The target is a bacterial TerB family tellurite resistance protein.

Target sequence: MNPLSNPLEGFSAEFYLATLSEVAHSDGLHPIEEELLRQQATSFGVNFDELPQVPHDLSQIPWATRVLVYRDALMLAYADHDVLSPQEVEYLGQLVNRMQLPDNVVSEIGTWVISYEKLLDGMMSLLEEPT

Starting nanobody, numbered sequentially along the chain: EVQLVESGGGLVQTGGSLRLSCTASGSINGSIGAGWYRQVPGTQYELVAGIIFGSVTIYEDSVKGRFTISRDNAKNTLYLQMNSLKPEDTGMYYCAGWTNEEDRLSWGQGTQVTVSS

Folding the sequences together gives this model.
């Protein structure tokens, strides 16, 4: 990975991907989610088929890393736009507790993700020619 | 154990309105989420309306503009105002909310909504 583009400098890419893989598997691994994760694993030089088990206690990971891992896990779960399955909500809530993220931070990250997805959707709609 | 109790379901004609209520015996953590899910036989639970991340409301596309979710934190109660009901809104509606005591989503027993004609 290019160090200038790695917001997770000093964090294990294997644990990052393992966490995202657990989110994706919470209600069944979707082929699109699997492809995205495999592309990221290739970028990190990580074997997607040999990811480690994620430890239960994640509170010792640096603060910025916890925020970014949760953000990306939420974005992966929200990838099918406006729909979170009960299984995904449950996994994300347990992840928050494993990371010991405060409620206000969780709310701010979630608001950010929804705003970002709406901005992306707005641009995608502009790329489609009106009928 | 936190219990969620739904009420307000029933039979209503097309174009009618219903107001669902869900009262929890303990605090629901709005930072994680709370909402109304619908199960049609043979399908998974589908989100109908939710309050997530403290105060952000989200809605399934088919109910936007017709349904409004709201919450009264003092009463630990979640509401779903359902207007302009259509036969395709028929289903079992479940309240669910994250509870810190359980470290998981807690679910109600469900309330049936049936929209005729």

Every structure and outcome here is a computed prediction about the interface, with nothing measured in a lab.

## Mutant 1: V56->I and D103->L

With V56->I in CDR2 and D103->L in CDR3, the nanobody ranks lower than the starting design. Originally, V56 rests against target I114, and binder D103 hydrogen-bonds to target N97. Leucine's side chain cannot make that bond, but the mutant has no reliable pose, and either mutation could be responsible.

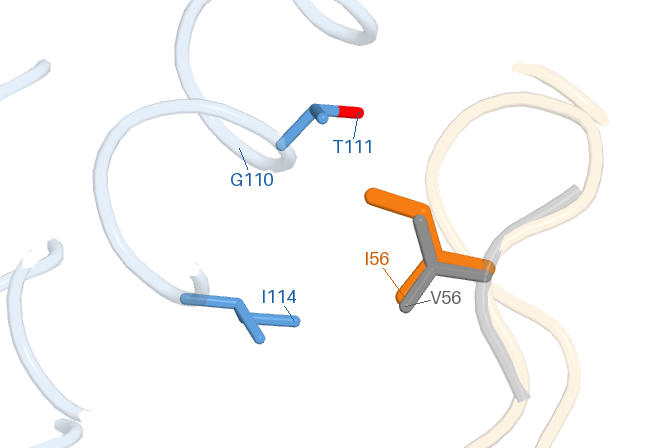
V56->I overlaid on the earlier pose, with the old side chain gray, the new one orange, and target G110, T111 and I114 blue. Each close-up shows one of several predicted models, with close polar atoms joined by dashes; only those that persist from model to model count as bonds in the text.

## Mutant 2: S31->G and D103->G

Predicted affinity falls when the binder takes S31->G and D103->G. In CDR1, S31 hydrogen-bonds to target S107 and the backbone of the target's own D103, while binder D103 bonds to target N97. Glycine removes these side chains and can loosen loops, which may be why no clear pose emerges.

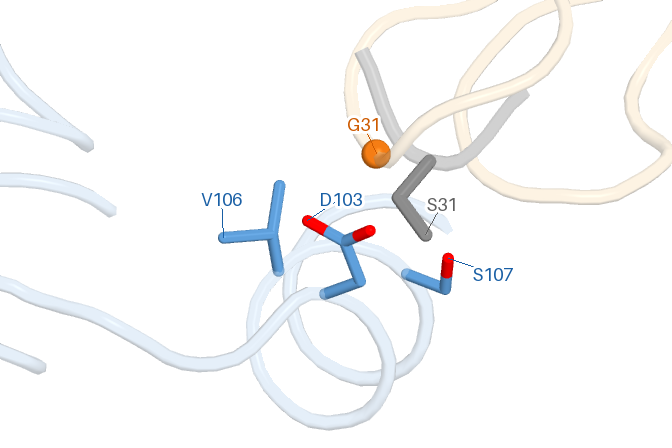
S31->G beside target D103, V106 and S107.

## Mutant 3: S31->K and G54->H

Pairing S31->K with G54->H also ranks lower. Both original residues are small and lie by target S107, which S31 bonds to and G54 only grazes. Lysine and histidine may crowd this spot, though the mutant's placement is too uncertain to tell.

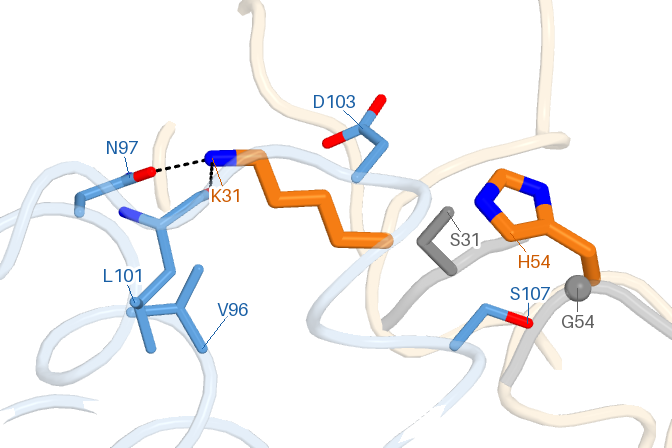
S31->K and G54->H with target V96, N97, L101, D103 and S107.

## Mutant 4: I52->F and W98->N

I52->F and W98->N leave predicted affinity about level, so the starting design remains the current lead. Asparagine only skims the helix where W98 covered target E90, G93 and Q94, and CDR1 loses its hydrogen bonds. Gains may offset this: position 52 trades a faint touch on target I114 for packing against V89, and binder L105 forms a backbone bond to target E90.

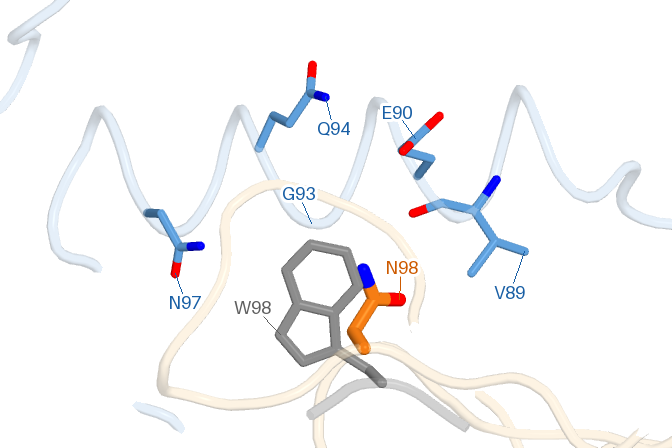
W98->N facing target V89, E90, G93, Q94 and N97.

## Mutant 5: L105->E

On its own, L105->E lowers predicted affinity. This CDR3 leucine sits against target P86 and V89, both nonpolar. Burying a charge there is probably costly, especially beside target E90, and the glutamate mutant cannot be placed with confidence.

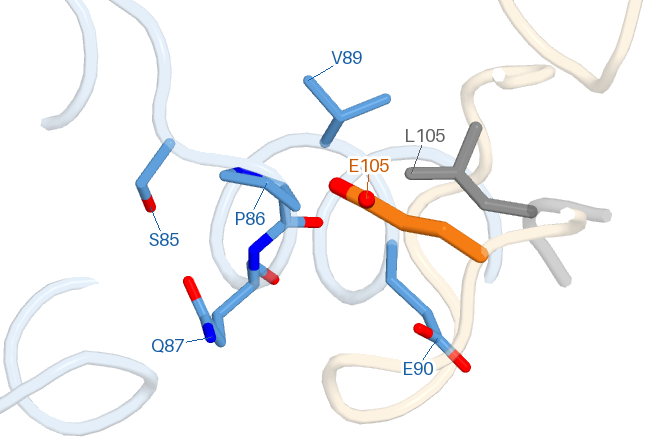
L105->E overlaid on the earlier pose, near target P86, V89 and E90.

## Mutant 6: W98->Y and E101->S

Predicted affinity rises with W98->Y and E101->S, and this mutant becomes the current lead. Tyrosine keeps an aromatic ring against target E90, G93 and Q94 while adding hydrogen bonds to N97 and the Q94 backbone. The backbone of binder L105 also bonds to target E90. Position 101 has no lasting contact before or after, so tyrosine offers the more visible explanation, but removing a negative charge could matter too.

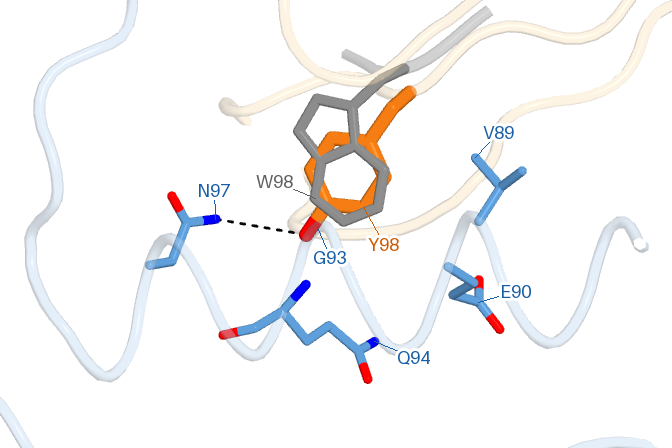
W98->Y alongside target E90, G93, Q94 and N97.

## Mutant 7: R104->H

The CDR3 mutant R104->H ranks far lower than the current lead. Arginine lies against target E90, where a long, positive side chain suits an acidic neighbor. Histidine is shorter and mostly neutral, a plausible reason the complex no longer takes a well-defined shape.

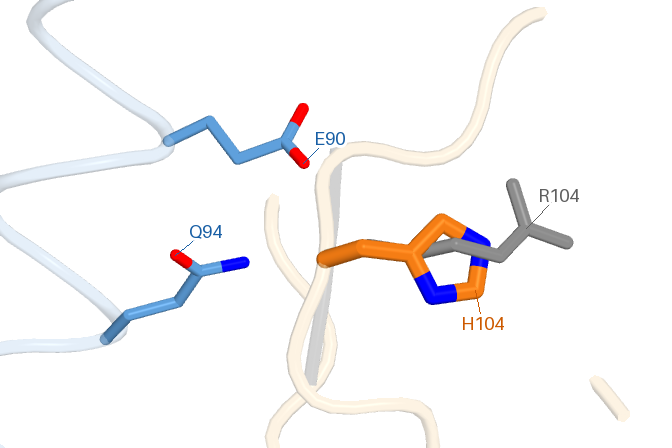
R104->H near target E90 and Q94.

## Mutant 8: G54->S

G54->S raises predicted affinity and joins the current lead. Where glycine merely brushed target S107, serine forms a hydrogen bond. Binder S31 gives up its bonds to target S107 and D103, and Y98 loses its bond to target N97. The new hydroxyl seems well placed, although the contacts alone do not explain why this trade is favorable.

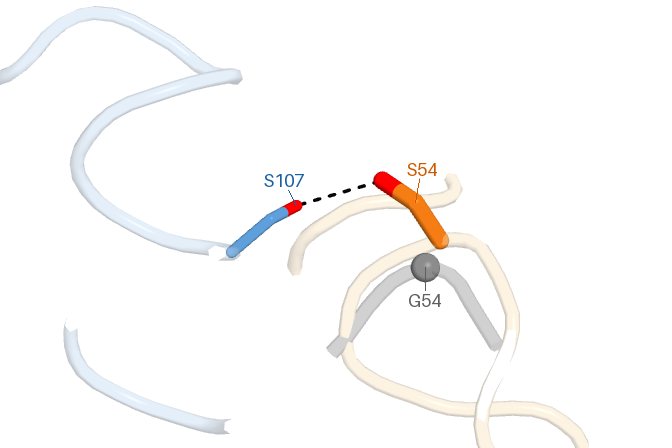
G54->S next to target S107.

## Mutant 9: S31->A

S31->A ranks about the same and is not carried forward. In the current lead, S31 touches target D103 and V106 without hydrogen bonding. Alanine preserves those contacts, and binder N29 gains a bond to target D103. Small size appears to be enough in this setting.

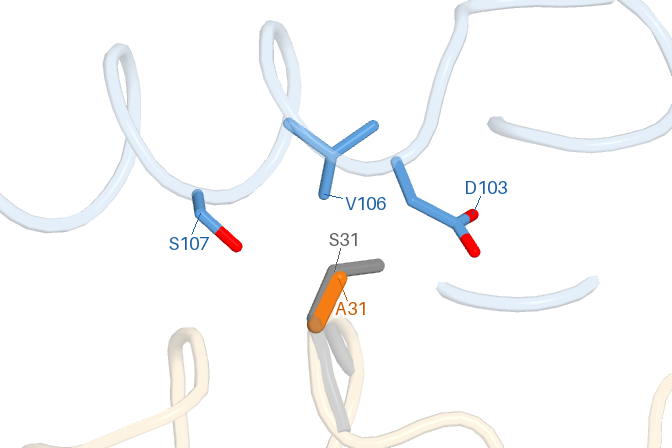
S31->A with target D103, V106 and S107.

## Mutant 10: V56->N and Y98->Q

Combining V56->N with Y98->Q makes predicted affinity fall. Position 56 leaves target I114 to contact G110 and hydrogen-bond with T111 and the S107 backbone. Meanwhile, glutamine loses tyrosine's hold on target E90, G93 and Q94. The pose shifts, gaining framework contacts and shedding CDR1 packing. The new bonds apparently cannot repay what is lost.

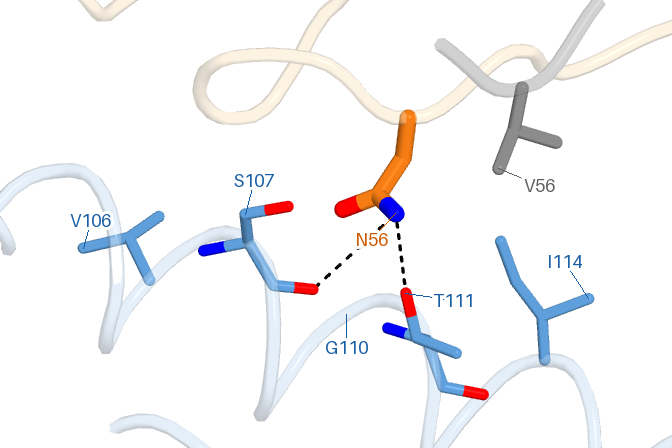
V56->N among target S107, G110, T111 and I114.

## Mutant 11: N100->Q and D103->L

Predicted affinity falls sharply with binder mutations N100->Q and D103->L. N100 hardly reaches target N97, whereas binder D103 bonds to it and, through its backbone, to target Q94. No dependable pose remains. Leucine at 103 also appeared in mutant 1, which makes it a suspect, though neither mutant isolates it.

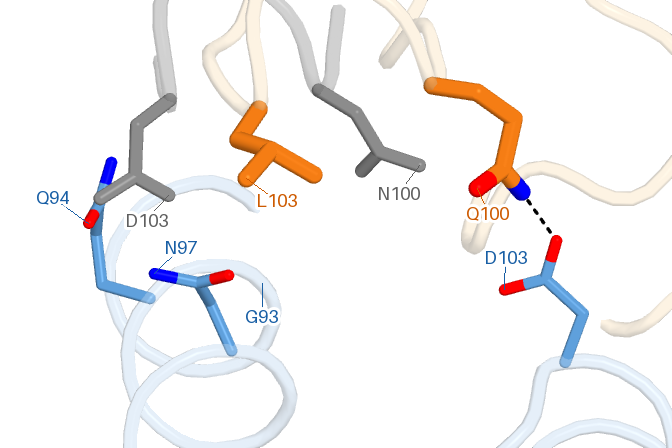
Binder N100->Q and D103->L with target G93, Q94, N97 and D103.

## Mutant 12: I32->L and N100->S

Together, I32->L and N100->S rank far lower. Leucine keeps isoleucine's contact with target G93 but misses V96, and serine grazes target N97 just as asparagine did. Binder Y98 loses packing against target Q94, while N29 and Y98 gain hydrogen bonds. Side-chain shape at 32 may matter, but these modest changes do not fully explain so large a drop.

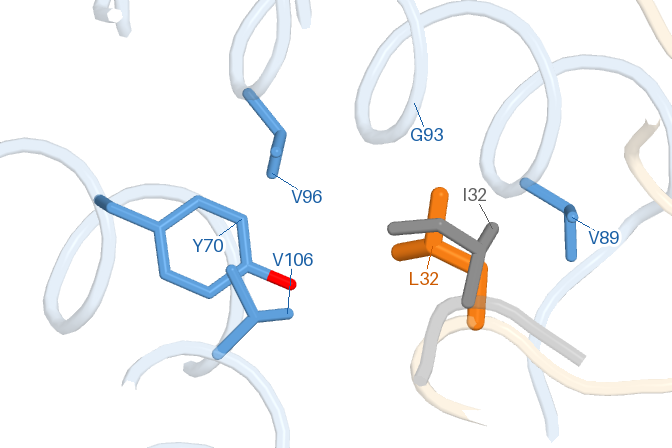
I32->L amid target Y70, V89, G93, V96 and V106.

## Mutant 13: S31->D and I52->R

S31->D plus I52->R brings a steep fall in predicted affinity. In the current lead, S31 touches target D103 and V106, and I52 lies at the edge of target Y78 and I114. The new pose is unresolved, but the old one would put aspartate beside another acid and arginine in largely nonpolar surroundings.

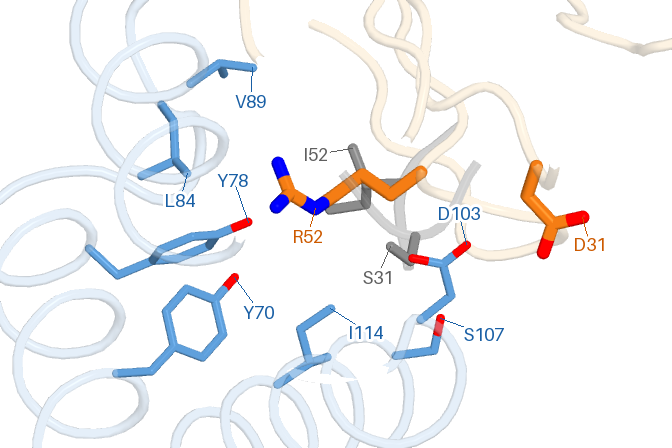
S31->D and I52->R overlaid on the earlier pose, with target Y78, V89, D103, S107 and I114.

## Mutant 14: S31->D

S31->D alone ranks lower. Aspartate bonds to target S107, but binder S54 loses its own bond there, and the new negative charge sits close to target D103, where repulsion is likely. The fall is smaller than in mutant 13, suggesting that I52->R adds a penalty in that pair.

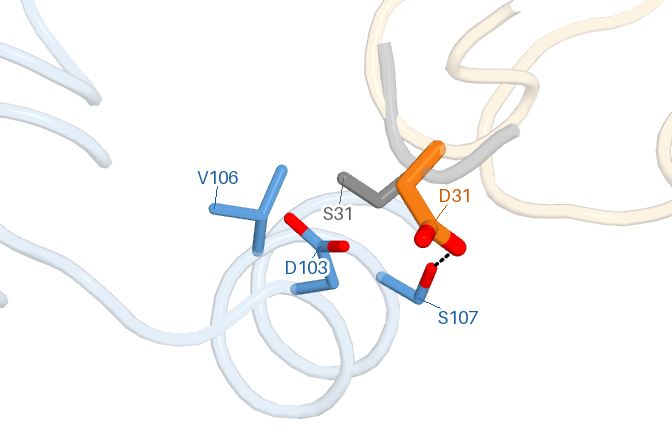
S31->D facing target D103, V106 and S107.

## Mutant 15: N100->Y

With N100->Y, predicted affinity falls. Asparagine scarcely met target N97, whereas tyrosine lies across V96, N97 and D103 and hydrogen-bonds to the last. CDR1 regains hydrogen bonds too, but binder Y98 loses contact with target E90. The added bulk may disturb CDR3's fit, though the contacts give no clear explanation.

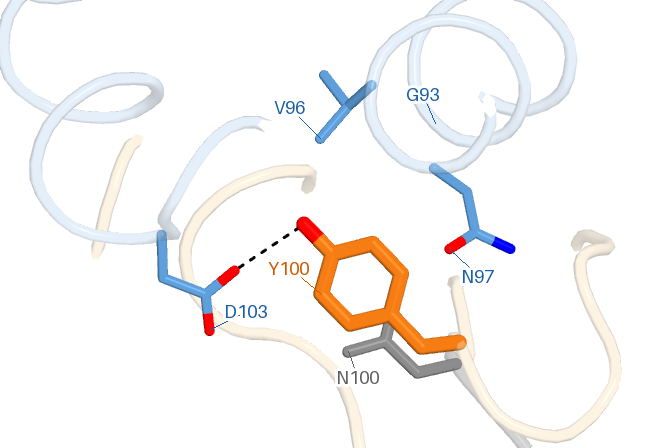
N100->Y beside target G93, V96, N97 and D103.

## Mutant 16: F53->G and Y98->G

The double mutant F53->G and Y98->G ranks far lower. F53 nestles against target L74, G110 and I114, while Y98 covers the helix around target G93. A helical glycine leaves room for a flat ring to lie close, so removing both rings probably strips away important packing. The nanobody finds no convincing position without them.

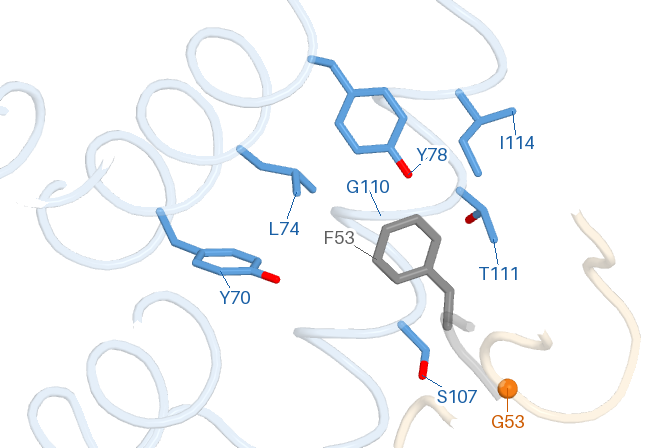
F53->G overlaid on the earlier pose, near target L74, G110 and I114.

## Mutant 17: V56->T

Predicted affinity holds roughly steady with V56->T, and the current lead keeps valine. Threonine has a similar branched shape and makes the same contact with target I114, suggesting that this position tolerates some polarity if the shape is preserved.

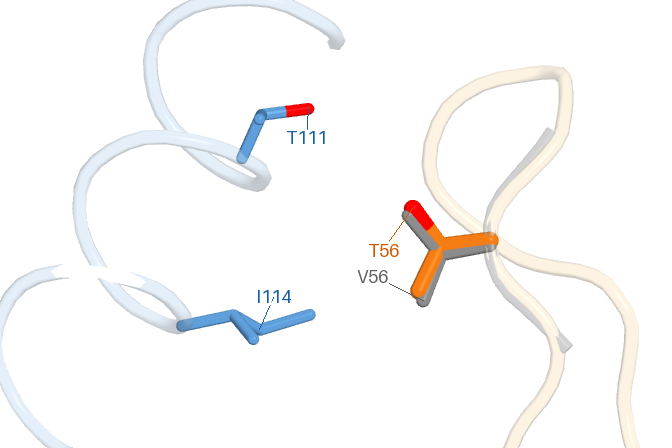
V56->T next to target T111 and I114.

## Mutant 18: I58->D

I58->D in CDR2 ranks higher and becomes the current lead. Isoleucine had no consistent partner, while aspartate rests against target V83. Binder N29 and S31 recover hydrogen bonds to target D103, and S31 to S107, although I32 loses target V96. Aspartate is no obvious match for valine, so the benefit may come indirectly from how the nanobody sits.

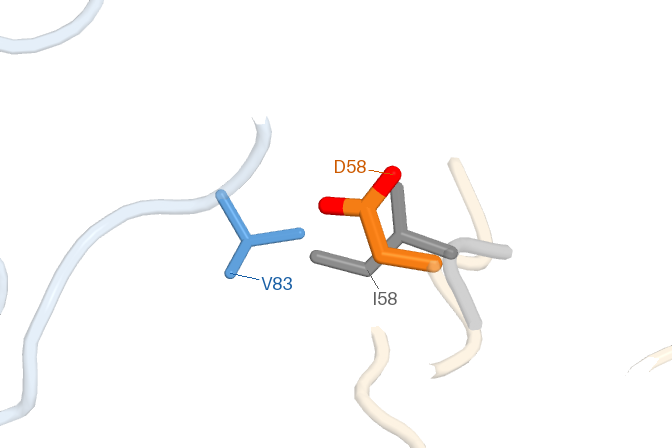
I58->D beside target V83.

## The final design

The best design overall carries G54->S, I58->D, W98->Y and E101->S. It ranks far higher than the start, and its predicted interface is moderately confident.

Final sequence: EVQLVESGGGLVQTGGSLRLSCTASGSINGSIGAGWYRQVPGTQYELVAGIIFSSVTDYEDSVKGRFTISRDNAKNTLYLQMNSLKPEDTGMYYCAGYTNSEDRLSWGQGTQVTVSS

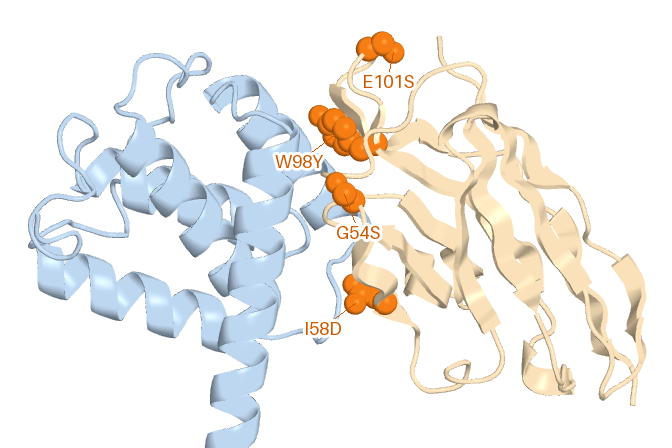
The final complex, with the target pale blue, the binder pale orange and the side chains that differ from the start as orange spheres.

## What this target wants

The predictions favor aromatic rings over the target's helical glycines: binder F53 at target G110 and Y98 at target G93. Nonpolar packing surrounds them, with binder I32 by target G93, valine or threonine at 56 against target I114, and binder L105, Y37 and W107 around target P86.

The favored polar residues are binder S54 at target S107, binder D103 at target N97 and R104 by target E90. Aspartate is preferred to isoleucine at binder position 58, and position 31 does best with a small, neutral serine or alanine.

The clearest binder changes to avoid are acids at 31 or 105, histidine at 104 and tyrosine at 100. Leucine at 32 or 103 and arginine at 52 also look unfavorable, though that evidence comes from paired mutations. Extra hydrogen bonds do not guarantee higher predicted affinity, particularly when the packing of Y98 suffers.